# Side-chain swaps in a minibinder against phosphonoacetaldehyde hydrolase

The target is a bacterial phosphonoacetaldehyde hydrolase.

Target sequence: MTFELAVFDMAGTTVHDPDLVVQALGDALAQAGCNAAVPELRALMGYTKPAAIRSMLAAHDLPADDAQVALVHDDFVQRMLTCYRTHEAVRPMAGAEDTFAWLHERGIKVALNTAFSQDIAECLIERFDWRERGLIDAAISADRVPQGRPAPDMIRALMAECGVTDAARVFKVGDTEVDIREGRAAACGLVVAVTTGAYTRAELLTYRPDAVLDGLQELHALLDRSAPSRVA

Starting binder sequence: MKFSEDEIREMLFRAFMEFNIALAEGEDDEEEGERFEDRMEQLVREHATEDNLEEALELMERYVESMERLLERRRRR

Nothing here has been assayed, and every structure and every effect on binding is a model's prediction.

Candidate 1. Swapping in F3W and M17Y probably leaves the binder holding the target about as tightly, according to the model. Position 3 lies in the binder's opening loop and position 17 in helix 1. The model cannot place either the starting design or this variant reliably on the target, so there are no contacts to interpret. The starting design remains the parent sequence, the one on which new swaps are made.

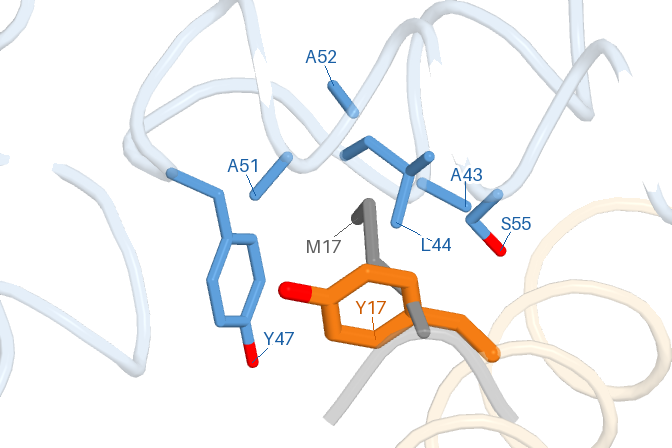
M17Y beside target residues A43, L44, Y47 and S55, with the old side chain in gray, the new one in orange and the target's residues in blue. These views use one predicted model apiece and draw its polar contacts as dashes; the discussion ignores those that don't recur across predictions.

Candidate 2. As for R14L with E18L, the pair weakens predicted affinity. Both swaps replace a charged side chain on helix 1 with leucine. The binding geometry is uncertain before and after, so we cannot trace the loss to a contact or to either swap. The parent sequence stays.

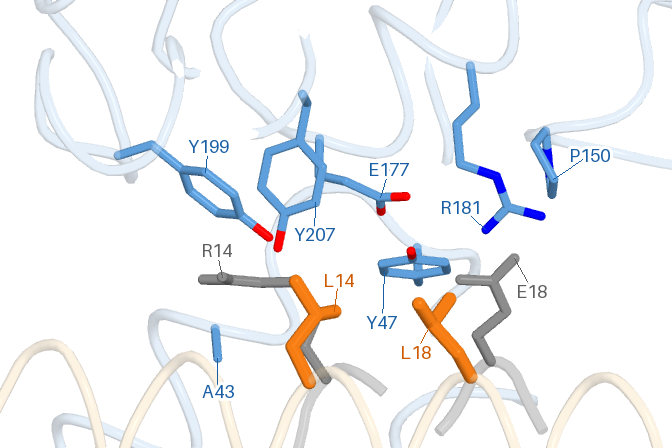
R14L and E18L with target residues Y47, E177, R181 and Y199.

Candidate 3. R14D: a worse binder, by prediction. This swap reverses the charge and shortens the side chain, again with no dependable placement on the target. Because it comes alone, we can at least say that aspartate suits position 14 less well than arginine, which the parent sequence retains.

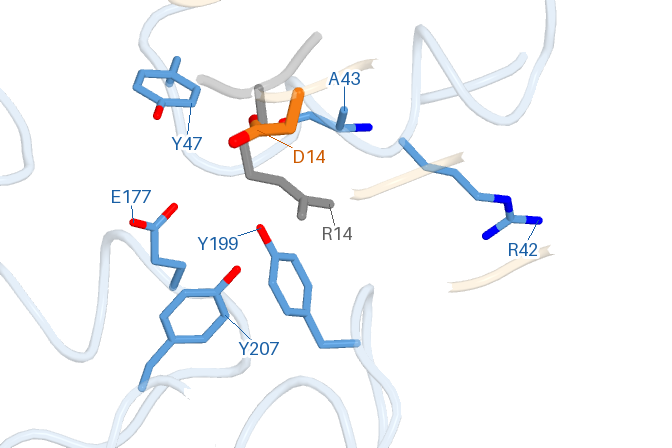
R14D with target residues Y47, E177, Y199 and Y207.

Candidate 4. The E10S variant shows better predicted binding. The binder now takes up a defined position, with S10 on helix 1 hydrogen bonding to the backbone of target P39. A plausible reading is that a small hydroxyl side chain lets the helix approach where a long, charged glutamate does not. E10S enters the parent sequence.

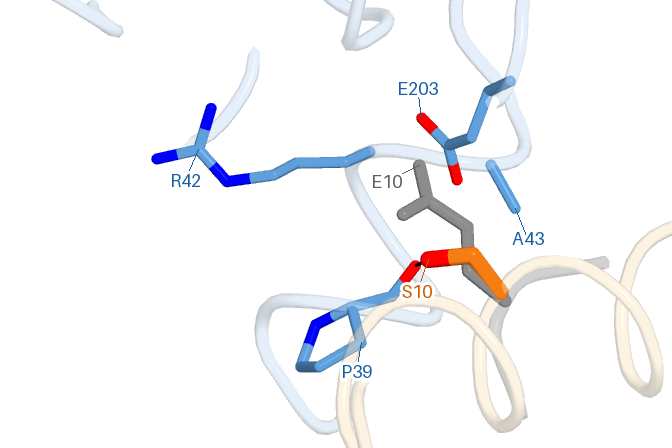
E10S with target residues P39, R42, A43 and E203.

Candidate 5. F3L and E7D together are expected to leave the binder gripping less tightly. In the opening loop, F3 lies against target A202, E203 and T206, whereas leucine reaches only A202. On helix 1, aspartate keeps E7's hydrogen bond to target T200 and still sits near the like charge of target E203. Binder F16 also loses contact with target A58. The smaller footprint at position 3 is a likely contributor, though the swaps are not separated. Neither is kept.

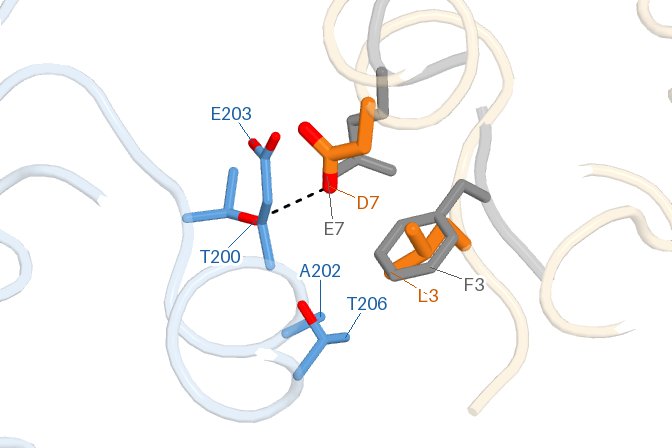
E7D and F3L with target residues T200, A202, E203 and T206.

Candidate 6. Turning to N20H with E55A, the pair greatly improves computed affinity. On helix 1, N20 rests only against target S55, while histidine spreads across R54, S55 and A58 and hydrogen bonds to S55. Its ring offers both a flat packing surface and polar nitrogens, which seems to suit this partly polar stretch of helix. Binder Y63 and S66 also gain packing against target E40 and A59, respectively, although binder E18 lets go of target Y47. The binder's own position 55, on helix 3, makes no lasting contact as either residue. The structure therefore points to N20H, but an indirect contribution from E55A remains possible. Both join the parent sequence.

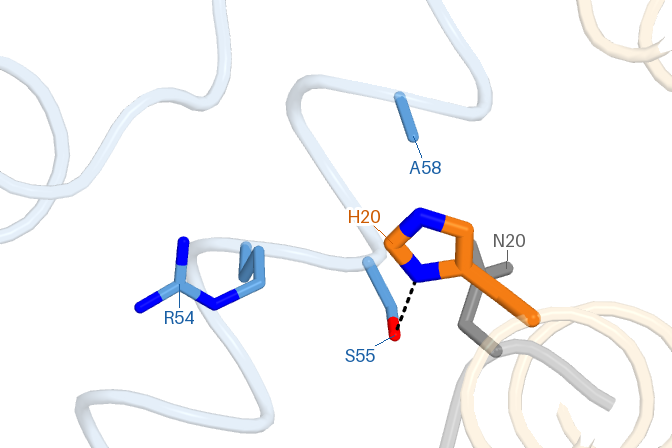
N20H with target residues R54, S55 and A58.

Candidate 7. R14L with Y63L: a much worse binder in the model. Binder R14 lies against target A43 and Y199, hydrogen bonds to Y199 and forms a salt bridge with E203. Leucine can make neither polar interaction and instead touches target Y47, E177 and Y207. On helix 3, Y63L trades a hydrogen bond and packing with target E40 for contact with A59. Despite some new packing elsewhere, binder F13 loses target L44, and H20 loses its contact with R54 and its bond to S55. The missing polar interactions may explain the drop, and the parent sequence stands.

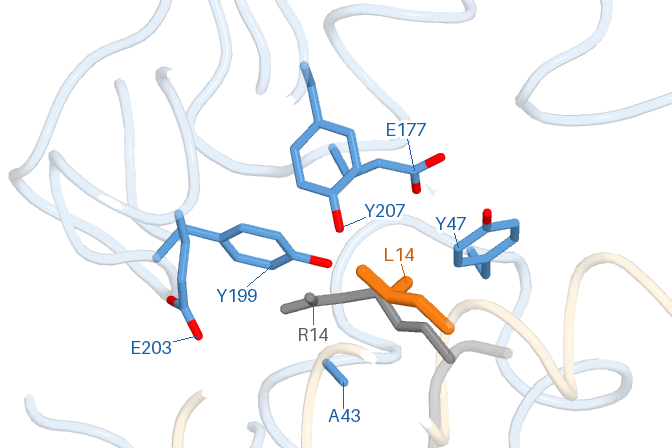
R14L with target residues A43, Y47, E177, Y199, E203 and Y207.

Candidate 8. The H47Y variant shows much poorer modelled binding. Binder H47, on helix 2, has no persistent partner on the target, while tyrosine reaches target T206. Binder E18 also regains its hydrogen bond to the target's own Y47. However, F16 comes away from target A58, and H20 again loses R54 and the bond to S55. The new contact may nudge the binder away from a more valuable patch, so an added contact need not be a net gain. H47 stays.

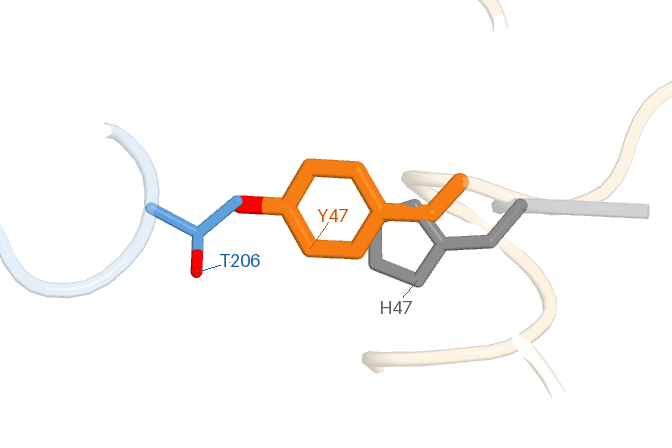
Binder swap H47Y with target residue T206.

Candidate 9. R9H and R14K probably loosen the binder's hold, as the model has it. On helix 1, histidine preserves R9's packing against target P39 but not its salt bridge to E40. Lysine at 14 pairs with target E177, giving up arginine's contacts with A43, Y199 and E203. Binder F16 and H20 suffer the same losses as in candidate 8. The new salt bridge apparently does not make up for all this, and neither swap is carried forward.

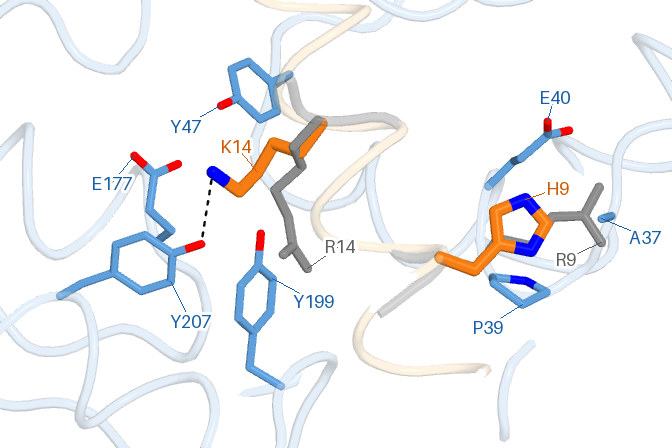
R14K and R9H with target residues P39, E40, E177 and Y199.

Candidate 10. In the case of E7Y with R14Y, predicted affinity falls sharply. In the parent sequence, E7 hydrogen bonds to target T200 while R14 engages Y199 and E203. With both tyrosines, the model no longer finds a convincing placement. Bulky rings may be poor substitutes in this polar network, but we cannot apportion the loss between them. Both are dropped.

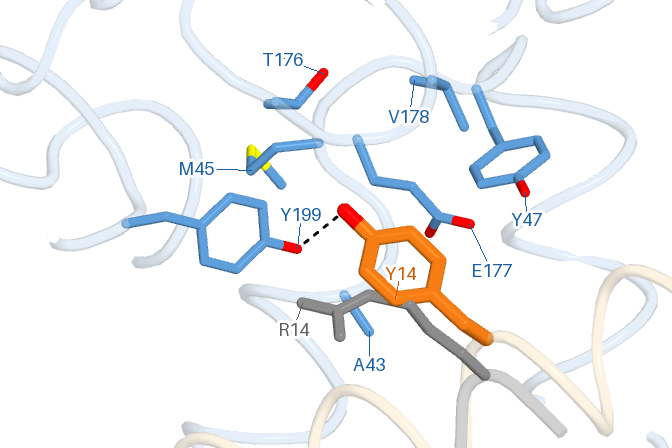
R14Y with target residues A43, Y47, E177 and Y199.

Candidate 11. E18R: essentially no change in computed binding. This helix 1 position faces target E177 and R181, which carry opposite charges. Glutamate forms a salt bridge with R181 while sitting close to E177, and arginine simply reverses the arrangement, also leaning on R181. Each has an attraction offset by a repulsion, which would account for the tie. The parent sequence keeps E18.

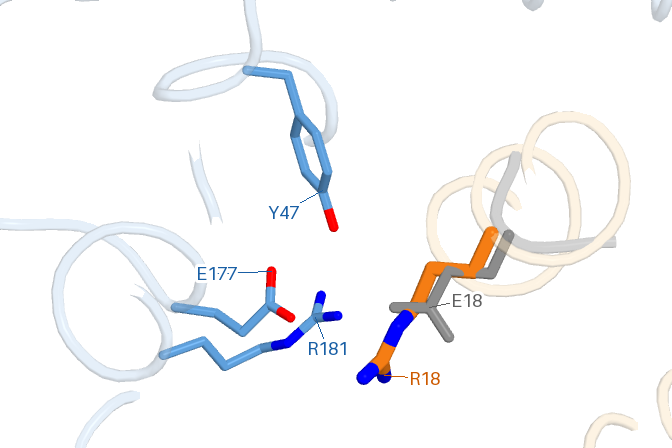
E18R with target residues Y47, E177 and R181.

Candidate 12. The variant with F13K and Y63H shows far poorer predicted binding. Binder F13, on helix 1, nestles among target E40, A43, L44, M56 and A59, a mostly nonpolar site, and Y63 hydrogen bonds to E40. Neither replacement maintains a contact. The binder shifts, losing its hold on target P39 and picking up contacts at A202 and E203. Burying lysine's charge in the phenylalanine site should be costly, although Y63H may share the blame. The parent sequence is unchanged.

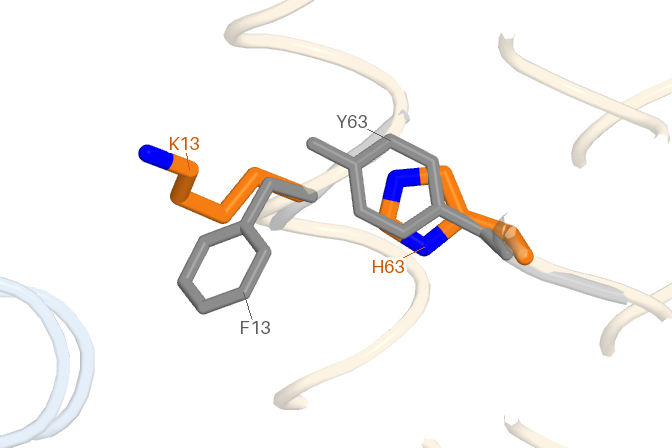
F13K and Y63H, with the old binder laid onto the new pose and no target residue near enough to draw.

Candidate 13. R9E and R73E are expected to leave the binder attached far less tightly. Binder R9 forms a salt bridge with target E40, and R73, on helix 3, forms one with target D61. After the swaps there is no trustworthy binding geometry. In the old position each glutamate would face another acid, so repulsion is a reasonable explanation. Both arginines stay.

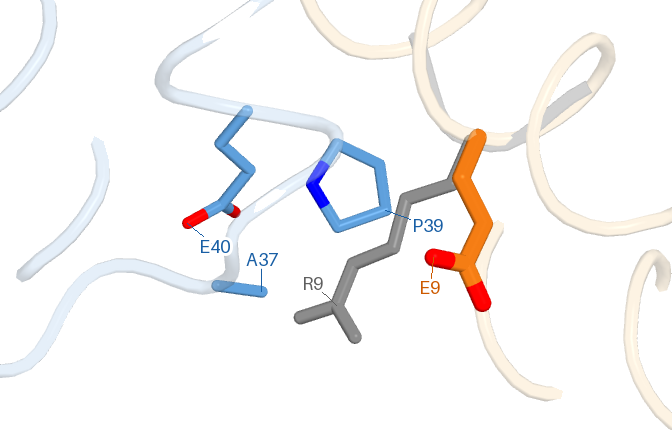
R9E, with the variant laid onto the earlier design's pose beside target residues A37, P39 and E40.

Candidate 14. As for R14H with M17V, the pair improves predicted affinity. Histidine gives up arginine's contacts with target A43, Y199 and E203, and instead packs against and hydrogen bonds to both Y47 and E177. Valine touches the same target residues as methionine: L44, Y47 and S55. Binder E18 recovers its bond and packing with target Y47, and S10 settles against P39, although F16 loses A58. The shorter side chains may let helix 1 fit more snugly around Y47, but neither is tested alone. Both enter the parent sequence.

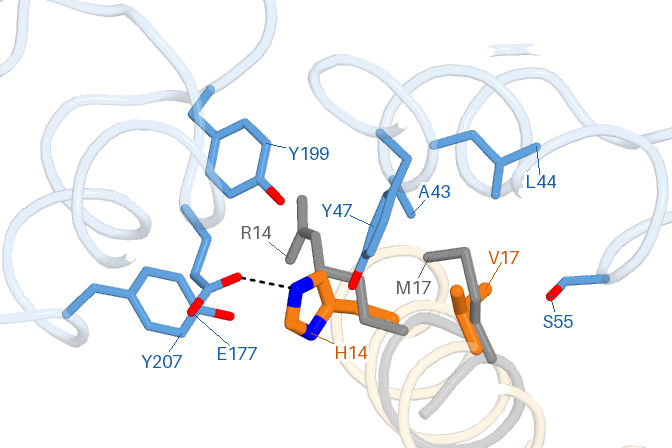
R14H and M17V with target residues L44, Y47, S55, E177 and Y199.

Candidate 15. R9F: a far worse binder, by prediction. Arginine here lies along target A37 and P39 and ends in a salt bridge to E40. With phenylalanine, the binder's placement becomes uncertain. A ring could supply packing but no charge, so this lone swap suggests that the pairing with E40 matters, consistent with the candidates carrying R9H and R9E. R9 is retained.

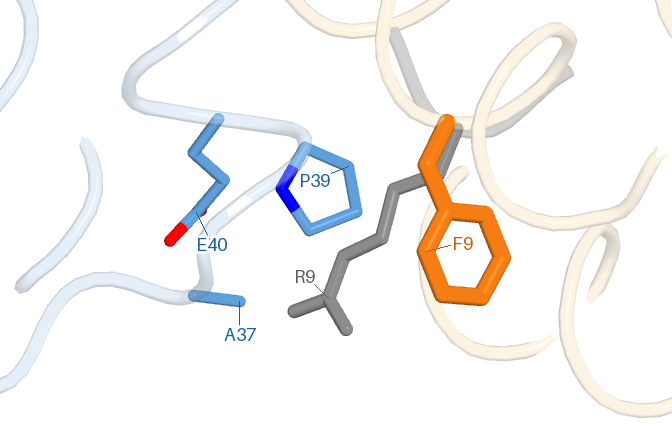
R9F with target residues A37, P39 and E40.

Candidate 16. The variant with F13N and R73Y shows much poorer computed binding. Asparagine is small and polar for the site that F13 fills around target L44 and M56, and tyrosine cannot reproduce R73's salt bridge to target D61. The model gives no reliable complex, and either loss could be responsible. Neither swap is kept.

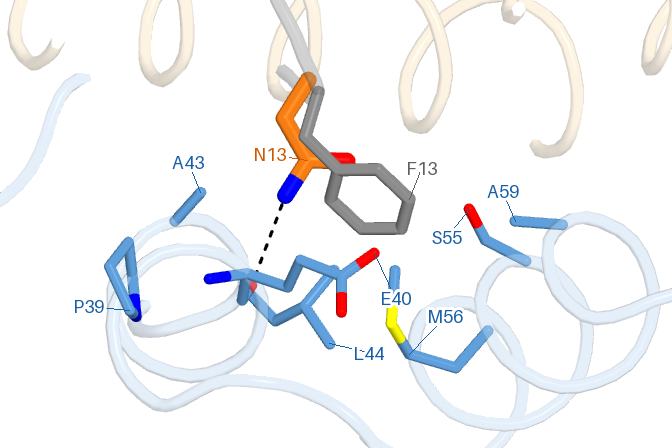
F13N with target residues E40, A43, L44, M56 and A59.

The best design is candidate 14, which carries E10S, R14H, M17V, N20H and E55A. It is predicted to bind far better than the starting design, and its interface is modelled with confidence.

Final binder sequence: MKFSEDEIRSMLFHAFVEFHIALAEGEDDEEEGERFEDRMEQLVREHATEDNLEAALELMERYVESMERLLERRRRR

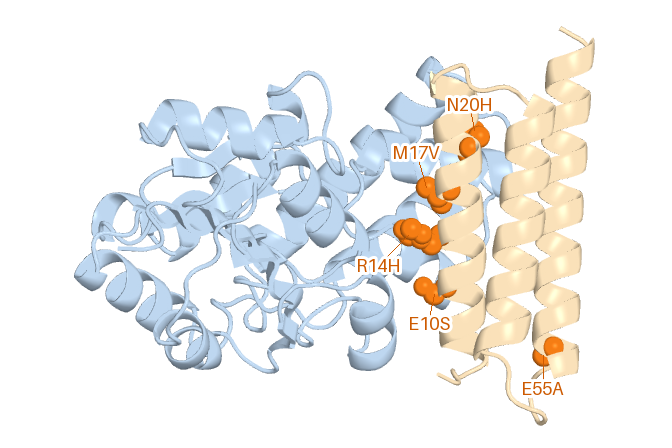
The whole final complex, with the target in pale blue, the binder in pale orange and the side chains that differ from the start as orange spheres.

The predictions favor an interface carried by binder helix 1. They prefer a small hydrogen-bonding serine at 10, against the backbone of target P39, and an arginine at 9 that reaches target E40, and both preferences rest on single swaps. Paired swaps suggest a large nonpolar ring at 13 for the site around target L44 and M56, histidine at 20 beside target S55, and histidine at 14 with valine at 17 around target Y47. Position 18, facing opposite charges, accepts glutamate or arginine. Around this core, the favored design keeps F3 against target A202, E203 and T206, Y63 bonded to target E40, and R73 paired with target D61.

The predictions argue against removing the positive charge at 9, putting aspartate at 14 or introducing tyrosine at binder position 47. With less certainty about the individual swap, they also disfavor a polar or charged residue at 13, leucine or tyrosine at 14, and giving up F3, Y63 or R73. New contacts elsewhere appear to be a poor trade whenever they come with a loosening of binder H20 from target R54 and S55.